# Side-chain changes in an antibody against an iron-only hydrogenase system regulator

## The starting design

The starting design was an antibody Fv that sat across helices and strands of its target, the iron-only hydrogenase system regulator from Eubacteriales. All structures and effects described here came from computation, with no experimental measurement.

Target sequence, possibly one domain of the protein: MENSVGGVVIVVENREKLAPRVNAILTEYGDLIVGRVGLPYREKNKYVITIVVDGDPDQVGAMVAKLEALGEIQVKVALSGMCNN

Starting heavy and light chains: VH: EVQLVQSGAEVKKPGASVKVSCKASGYSSNIRFPHWVRQAPGQGLEWIGGINRVYDLTKYRQKFQGRVTMTADTSTSTVYMELSSLRSEDTAVYYCARGRVQGSDSEGRHLLYVWGQGTLVTVSS VL: DVQVTQSPSSLSASVGDRVTITCRSSQSLVDPDGYNLLSWYLHKPGKAPQLLIYEASLRASGVPDRFSGSGSGTDFTLTISSLQPEDFATYYCMQPGYGPYTFGQGTKVEIK

Folding the sequences together gives this model.
């Protein structure tokens, strides 16, 4: 399967509870990640992480599934050549 | 599992150059953020430099600037470090390491999560 | 350059002992996300270095529970709660900060 390039946006509602677990998942899948920006947007009481990925879309999907399983996290994916809602 | 396998030990004379290779194998063989670290006898670990292949940026520790060149060959999943004008104090074990993005990556702040086995370079007259 | 300094330079301990190593940075290691970007590595002669702890307190995959990291800002600690024979090694802290990556000078842990 051909690699895909794109972005993943992660919005974390409870940063103090969830950020270590989010960071552990991102590190587990670190070979997919070519860039990262995190923003503790304190005015809105949200933590927003944007990552750029380049890798196997099945592996990107597995990472996203683990992030979503944490609860209290919104994840949106935009990969080149994929149809998203 | 990803492994980093380095080229074999080298013996060099002062003034020569050495080129150490580091090859990735396994499932994810693309080394996007290679780093090089050395340890001289009786000394601690010393970072030499690294490549950010996403931005095509290379950084060297100042003391190596002008003597070190780091390159990558995507077709062979191999990265290289060449050190020229060798001196006896360059005797060391040279390690490659695979960096991973952590935190906000404005300057390529990486953890070094997978390391090669090391290459002994001996510089003697 | 940001310097990190370890204490002690070496120590001797028995199997089962609690071992504490400190690392002090010349500048704060807090990144824009508010995380402390300090990592700890284990190095045995003739072997590759091994990542133990990242972000000051997170264990790398496969690292036993007896290893823990703590600290913030400029002061960090690696703790081995019950020293095992395989923990005989030299330990390094490292910062991937502004400019060159720098390691502490190392702490050699010798088992009595």
């Amino acid at each position: 399967m051909e690699n895909s390039v794109g972005g993943v946006v992660i919005v974390v509602e409870n940063r103090e509870k969830l950020a270590p677990r989010v960071n552990a998942i991102l590190t587990e899948y670190g070979d997919l990640i070519v860039g990262r920006v995190g923003l503790p947007y304190r005015e809105k009481n949200k933590y927003v992480i944007t990552i750029v990925v380049d890798g196997d879309p099945d592996q990107v999907g597995a990472m996203v599934a683990k992030l979503e399983a944490l609860g209290e996290i919104q994840v949106k994916v935009a990969l080149s050549g994929m149809c998203n809602n | 599992e990803v492994q980093l396998v380095q080229s074999g030990a080298e013996v060099k004379k002062p003034g020569a150059s050495v080129k150490v290779s580091c090859k990735a194998s396994g499932y994810s063989s693309n080394i996007r953020f290679p780093h090089w670290v050395r340890q001289a006898p009786g000394q601690g670990l010393e970072w030499i430099g690294g490549i950010n292949r996403v931005y095509d940026l290379t950084k060297y520790r100042q003391k190596f600037q002008g003597r070190v060149t780091m390159t990558a060959d995507t077709s062979t999943s191999t990265v290289y470090m060449e050190l020229s004008s060798l001196r006896s104090e360059d005797t060391a074990v040279y390690y490659c390491a695979r960096g991973r993005v952590q935190g906000s990556d404005s300057e390529g702040r990486h953890l070094l999560y997978v390391w090669g086995q090391g290459t002994l370079v001996t510089v003697s007259s | 350059d940001v310097q990190v300094t370890q204490s002690p330079s070496s120590l001797s301990a028995s199997v089962g002992d609690r071992v504490t190593i400190t690392c002090r940075s010349s500048q704060s290691l807090v990144d824009p996300d508010g995380y402390n970007l300090l990592s700890w590595y284990l190095h045995k002669p003739g072997k590759a270095p091994q990542l133990l702890i990242y972000e000051a307190s997170l264990r790398a995959s496969g690292v036993p529970d007896r290893f823990s990291g703590s600290g913030s800002g400029t002061d960090f600690t690696l703790t081995i709660s019950s020293l095992q024979p395989e923990d005989f090694a030299t330990y390094y802290c490292m910062q991937p900060g502004y400019g060159p990556y720098t390691f502490g000078q190392g702490t050699k842990v010798e088992i009595k």

Numbering ran sequentially along each chain, without an antibody numbering scheme.

Heavy R32, F33 and V54 gathered around target V34, with heavy R32 also forming a salt bridge to target D54. In CDR-H3, heavy R98 and R100 paired with target D31, while heavy V101, S104 and D105 followed the target from I33 to G38. Light D33 and Y35, in CDR-L1, lay by target R15 and Y47. Light Y54, E55 and L58 met a helical surface at target T27, N23 and P20, respectively.

Each candidate was built on and compared with the incumbent, the best design up to that point.

## Heavy G103M/S104G/D105E

Predicted binding was reduced, and the starting design remained the incumbent. Heavy S104 had hydrogen-bonded to the backbone of target G38, and heavy D105 had paired backbone to backbone with target R36, which heavy G103 grazed. The candidate could not be placed reliably on the target, so its contacts offered no explanation.

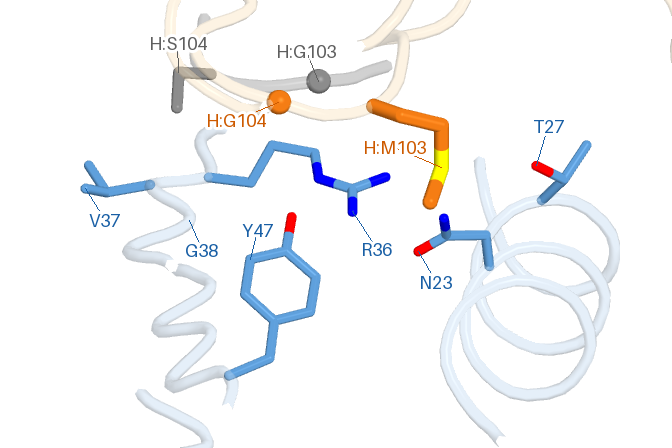
Heavy G103M/S104G near target R36, V37 and G38, with old side chains in gray, new ones in orange and target residues in blue. In every panel, a dashed line is a polar contact in that particular model; some don't hold up in repeat predictions, and the text doesn't count them.

## Light Y54F

This change left predicted binding essentially unchanged and was not kept. At this framework position, phenylalanine rested against target T27 as tyrosine had, suggesting that the hydroxyl contributed little.

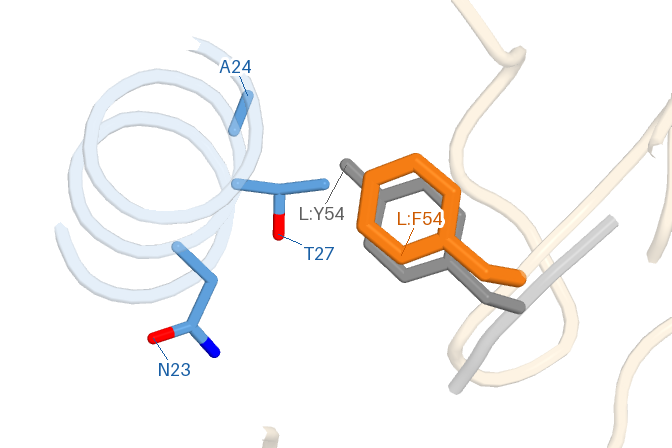
Light Y54F beside target N23, A24 and T27.

## Light Y35D

Predicted binding was greatly improved, and this candidate became the incumbent. Tyrosine had lain against target R15, A19, N23 and Y47. Aspartate instead formed salt bridges with target R15 and R36 and a hydrogen bond to target N23. A compact, negatively charged side chain probably suited this basic patch better than an aromatic ring.

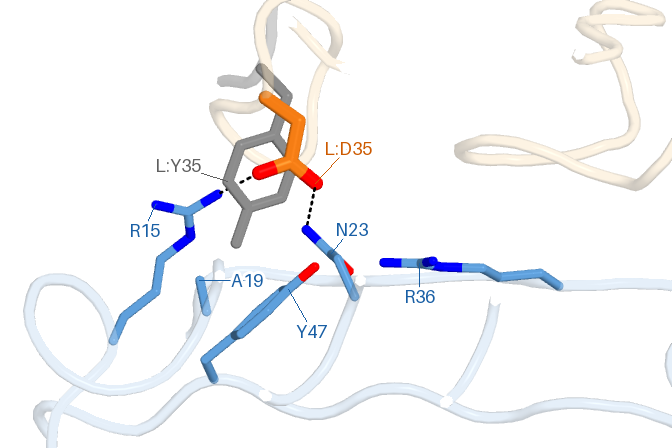
Light Y35D among target R15, A19, N23, R36 and Y47.

## Heavy R32N/V54Y/L111Y

Together these changes sharply reduced predicted binding and were discarded. Heavy R32 had held target D54 through a salt bridge and hydrogen-bonded to the backbones of target D31 and D54. Heavy V54 had touched target V34, and heavy L111 had just reached target T27. No dependable model of the new complex emerged, and no single change could be blamed.

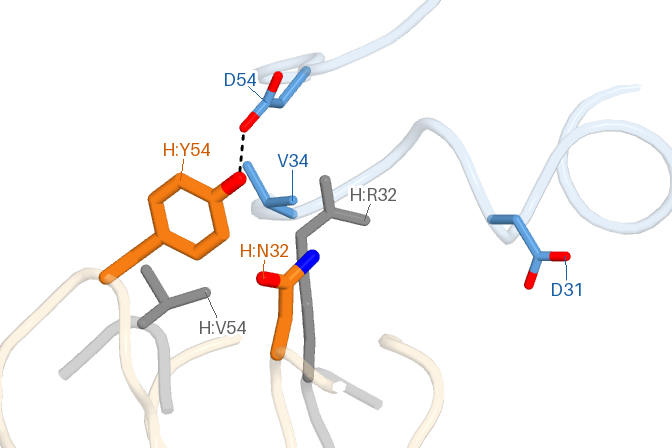
Heavy R32N/V54Y near target D31, V34 and D54.

## Light G34A

Adding a methyl group here reduced predicted binding, so glycine stayed. Glycine had only brushed target R15, and alanine brushed target R15 and P40. These faint contacts did not explain the result, although CDR-L1 may have needed the backbone freedom of glycine.

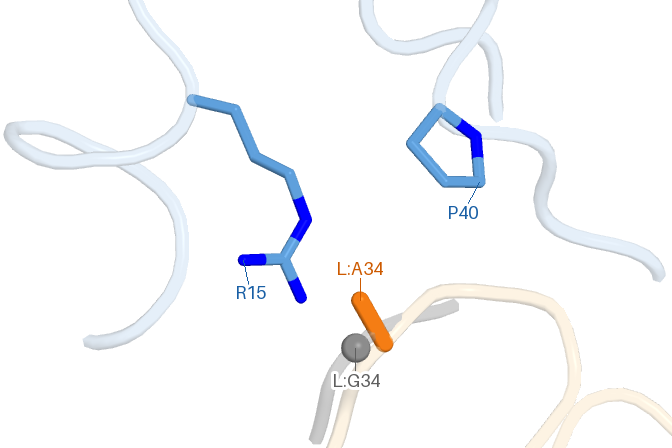
Light G34A with target R15 and P40.

## Heavy R100Y

Tyrosine improved predicted binding and joined light D35 in the incumbent. Arginine had formed a salt bridge with target D31, touched target G30 and hydrogen-bonded to the backbone of target T27. Tyrosine lay against target G30 and D31 and hydrogen-bonded to the latter. Glycine leaves a helix surface exposed, so a flat ring plausibly covered this spot well while still offering the aspartate a polar partner.

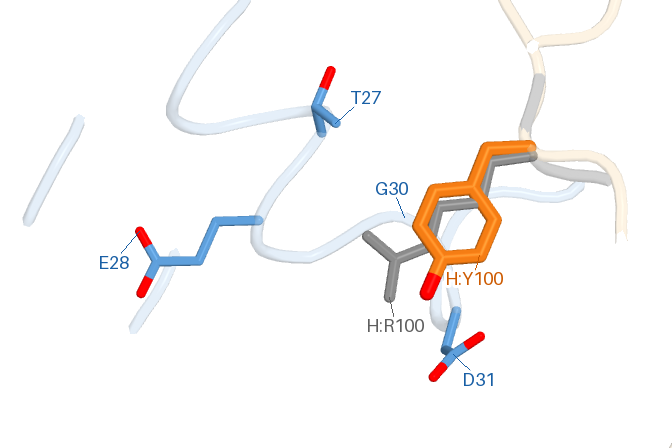
Heavy R100Y beside target T27, E28, G30 and D31.

## Heavy V101I

Predicted binding stayed about level, and valine was retained. Both residues contacted the target from I33 through R36, so there appeared to be room for the extra carbon but little reward for it. Elsewhere, light D35 lost its salt bridge to target R36.

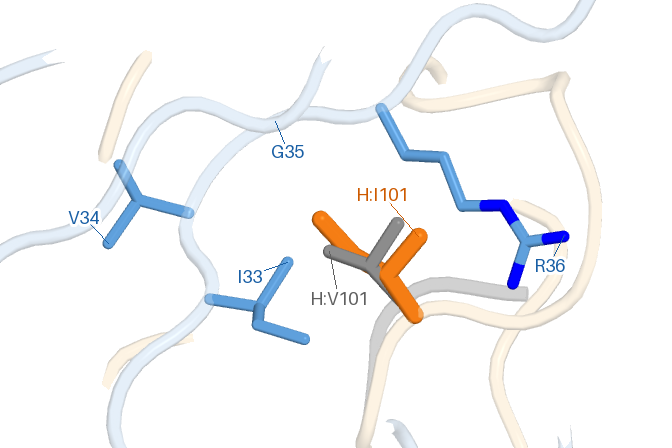
Heavy V101I along target I33, V34, G35 and R36.

## Light Y54R

Predicted binding was greatly reduced, and the incumbent stood. Arginine kept the contact with target T27 and added a hydrogen bond to it, while light L58 gained contact with target A24. However, heavy Y113 lost target T27, and light E55 lost both its packing and its hydrogen bond with target N23. The long, charged side chain seemed to unsettle neighbors that either aromatic ring had accommodated.

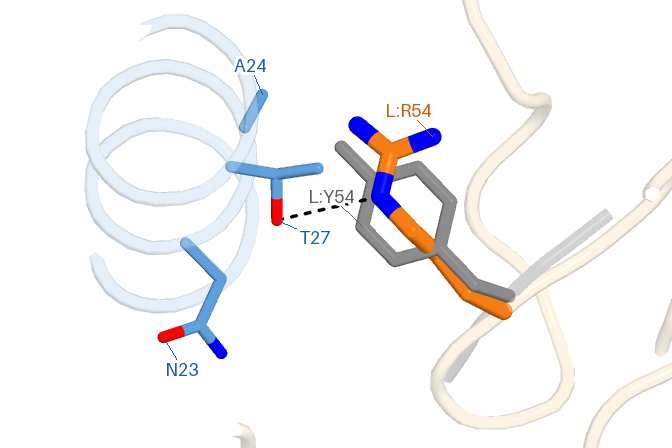
Light Y54R beside target N23, A24 and T27.

## Light L58W

Tryptophan strongly reduced predicted binding and was dropped. In the incumbent, leucine touched target P20 and N23. Tryptophan retained only the proline contact, and the hydrogen bond from light D35 to target N23 disappeared too. The large ring probably fitted poorly against this helix.

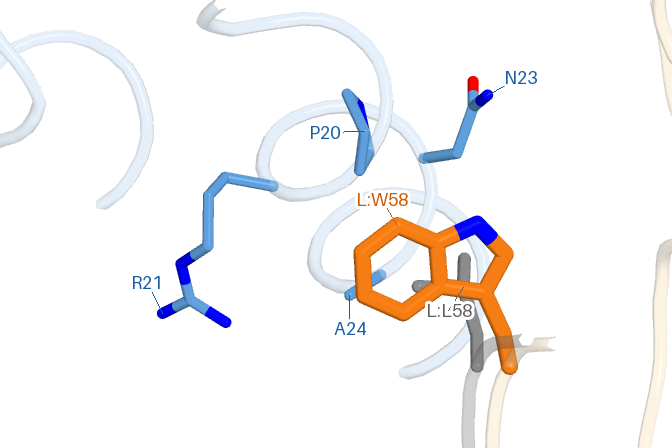
Light L58W near target P20, R21, N23 and A24.

## Heavy R32K/V54F and light E55S

This combination reduced predicted binding and was not carried forward. Heavy K32 preserved arginine's packing and its hydrogen bonds to the target backbone, but lacked the salt bridge to target D54. Heavy F54 still met target V34. Light S55 had no stable contact, whereas glutamate had touched and hydrogen-bonded to target N23. The lost polar interactions may have mattered, but this candidate could not separate the changes.

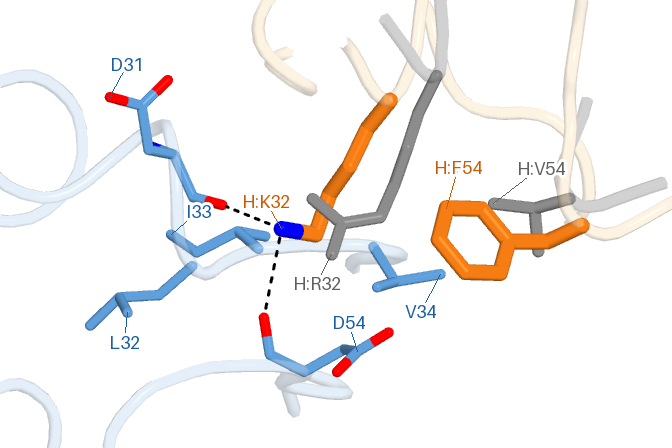
Heavy R32K/V54F around target D31, V34 and D54.

## Heavy R32K

With lysine alone, predicted binding was effectively unchanged, and arginine stayed. Lysine kept the contact with target V34 while giving up the salt bridge to target D54 and the hydrogen bonds to the backbones of target D31 and D54. Those bonds therefore seemed dispensable, which pointed to heavy V54F, light E55S or the combination as the previous candidate's problem.

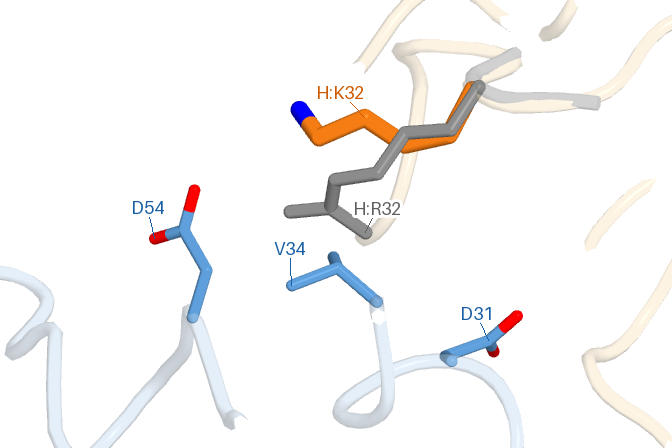
Heavy R32K with target D31, V34 and D54.

## Light L58F

A large reduction in predicted binding followed, so leucine remained. Like tryptophan, phenylalanine touched target P20 but lost target N23. Heavy D105 also lost its backbone pairing with target R36. The two aromatic substitutions together suggested that this site preferred the smaller, branched shape of leucine.

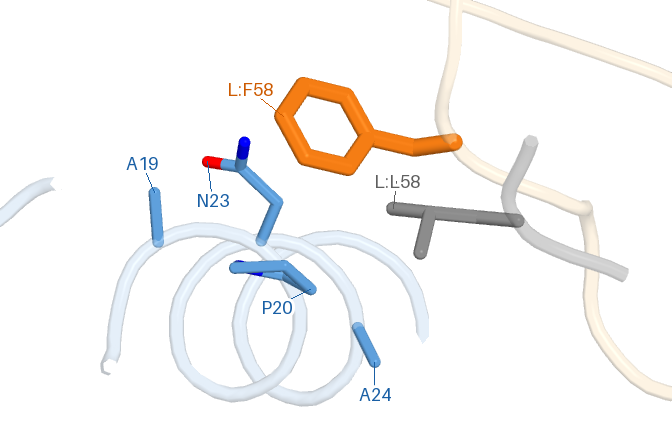
Light L58F near target A19, P20, N23 and A24.

## Heavy S104Y and light P32H/D35W

Predicted binding was severely reduced, and the candidate was set aside. In the incumbent, heavy S104 only skimmed target R36 through G38, as light P32 did target P40, while light D35 engaged target R15, R36 and N23. Removing that carboxylate was a plausible cause, but the changes came together and the new binding geometry was too uncertain to interpret.

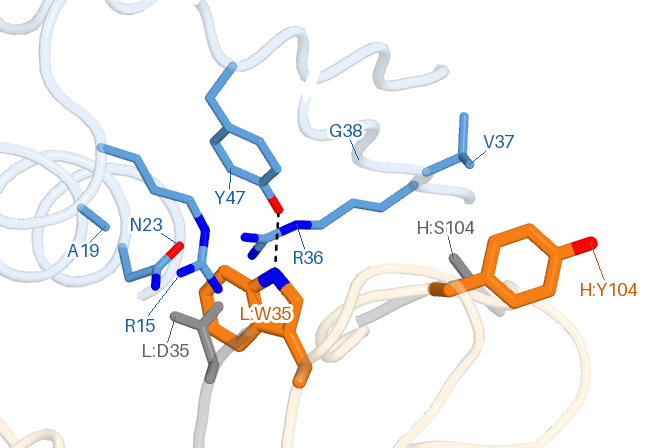
Light D35W and heavy S104Y with target R15, N23, R36 and G38.

## Heavy G103E

Glutamate greatly reduced predicted binding and was rejected. Glycine had grazed target R36, and glutamate made only glancing contact with target R36, V37 and G38. Backbone pairing with target R36 moved from heavy D105 to heavy S104. The loop had apparently shifted, without the new acid gaining a salt bridge to the nearby arginine.

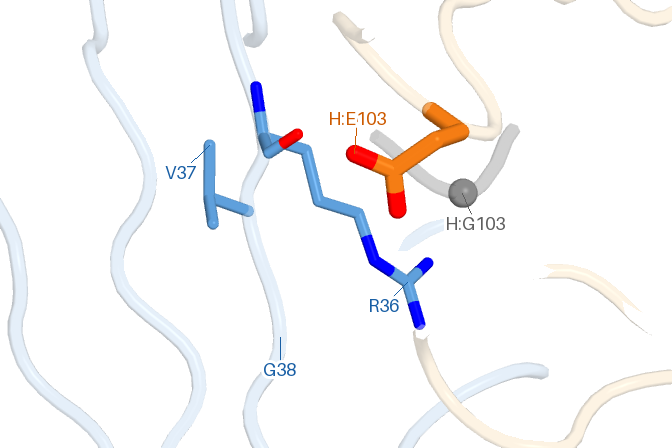
Heavy G103E alongside target R36, V37 and G38.

## Heavy Y100S

Predicted binding was reduced with serine, so tyrosine stayed. Serine still touched target G30 but lost the packing and hydrogen bond with target D31, and heavy Y113 lost contact with target T27. A hydroxyl apparently was not enough without the reach and surface of the ring.

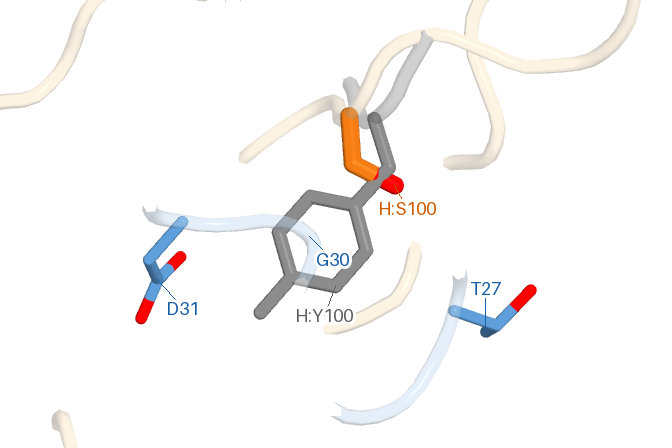
Heavy Y100S beside target T27, G30 and D31.

## Heavy Y100N and light G34E/L58V

These changes reduced predicted binding, and none was kept. Heavy N100 retained target G30 and hydrogen-bonded to the backbone of target T27, but lost target D31. Light V58 kept target P20 and lost target N23. Light E34 gained a backbone hydrogen bond to target R15, contact with target P40 and a salt bridge to target R42, while light Y54 gained a hydrogen bond to target T27. The gains seemingly failed to offset the costs, which could not be assigned to one change.

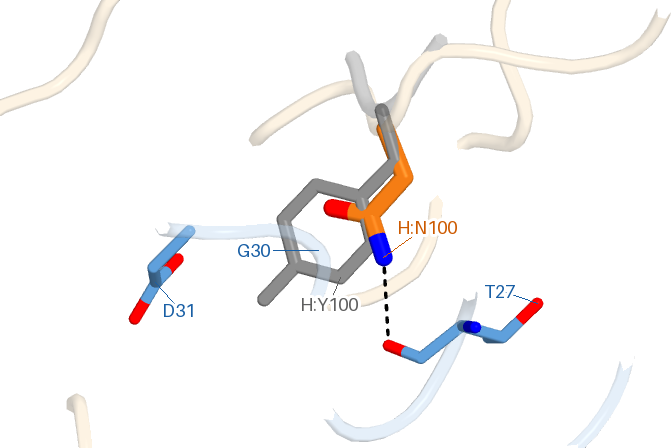
Heavy Y100N beside target T27, G30 and D31.

## Light D33Y

Here predicted binding was reduced, leaving the incumbent in place. Aspartate had formed a salt bridge with target R36 and a hydrogen bond with target Y47. Tyrosine lay against both and hydrogen-bonded to the backbone of target G38, but could not pair charges. Heavy G103 and S106 replaced heavy D105 in backbone bonding to target R36, and heavy S28 gained a hydrogen bond to target D31. Losing the negative charge probably outweighed these additions.

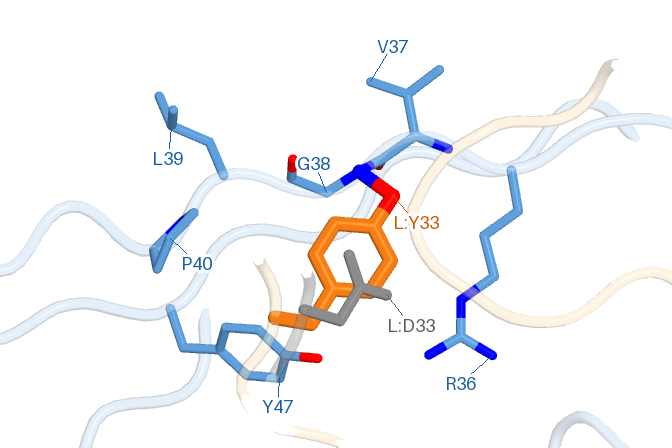
Light D33Y among target R36, G38, P40 and Y47.

## Heavy V101I and light P32S/D33E

Predicted binding was improved, and all three changes entered the incumbent. Light E33 preserved aspartate's contacts, including the salt bridge to target R36, and added a hydrogen bond to the backbone of target G38. Light S32, like proline, scarcely reached target P40. Heavy I101 covered target I33 through G35 but no longer target R36, with which light D35 also lost its salt bridge. The longer acid was a plausible source of the gain, since heavy V101I alone had been neutral, but neither light change was tested separately.

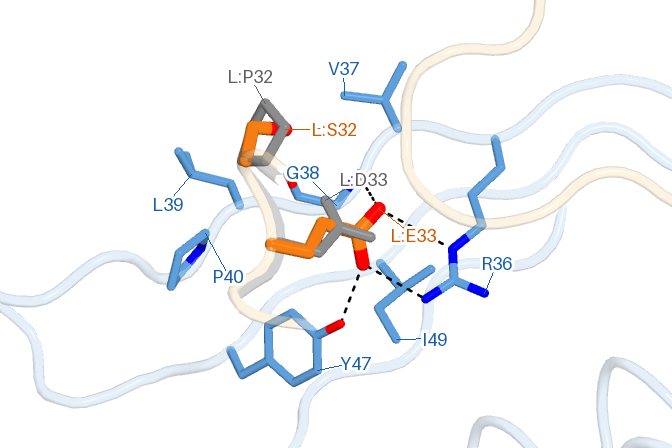
Light P32S/D33E near target R36, G38, P40 and Y47.

## The final design and what the target favored

The best design carried heavy R100Y/V101I and light P32S/D33E/Y35D. Its predicted binding was greatly improved over the start, and its interface was modelled with confidence.

Final heavy and light chains: VH: EVQLVQSGAEVKKPGASVKVSCKASGYSSNIRFPHWVRQAPGQGLEWIGGINRVYDLTKYRQKFQGRVTMTADTSTSTVYMELSSLRSEDTAVYYCARGYIQGSDSEGRHLLYVWGQGTLVTVSS VL: DVQVTQSPSSLSASVGDRVTITCRSSQSLVDSEGDNLLSWYLHKPGKAPQLLIYEASLRASGVPDRFSGSGSGTDFTLTISSLQPEDFATYYCMQPGYGPYTFGQGTKVEIK

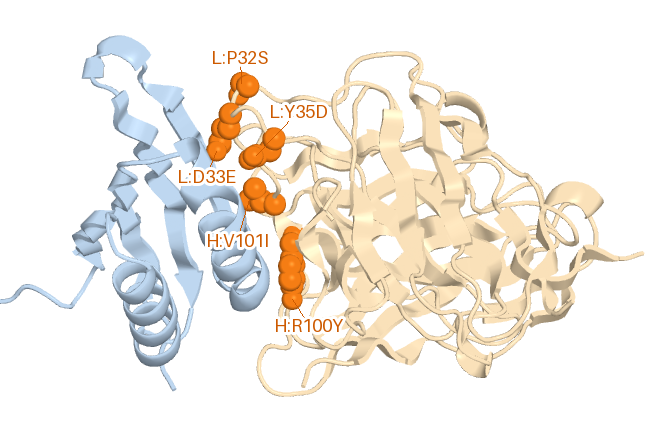
The whole final complex, with the target in pale blue, the binder in pale orange and side chains that differed from the start as orange spheres.

The predictions favored acidic side chains at light 33 and 35, facing the basic patch of target R15 and R36, with light Y35D giving the largest single gain. At heavy 100 they favored tyrosine, covering target G30 and hydrogen-bonding to target D31, which heavy R98 also engaged. Along the helix, they preferred leucine at light 58 and an aromatic ring at light 54. Around target V34 there was more latitude: valine or isoleucine served at heavy 101, and arginine or lysine at heavy 32.

The predictions argued against replacing the glycines at heavy 103 and light 34, putting a small polar residue at heavy 100, or placing arginine at light 54. They also disfavored aromatic rings at light 58 or in place of the CDR-L1 acids.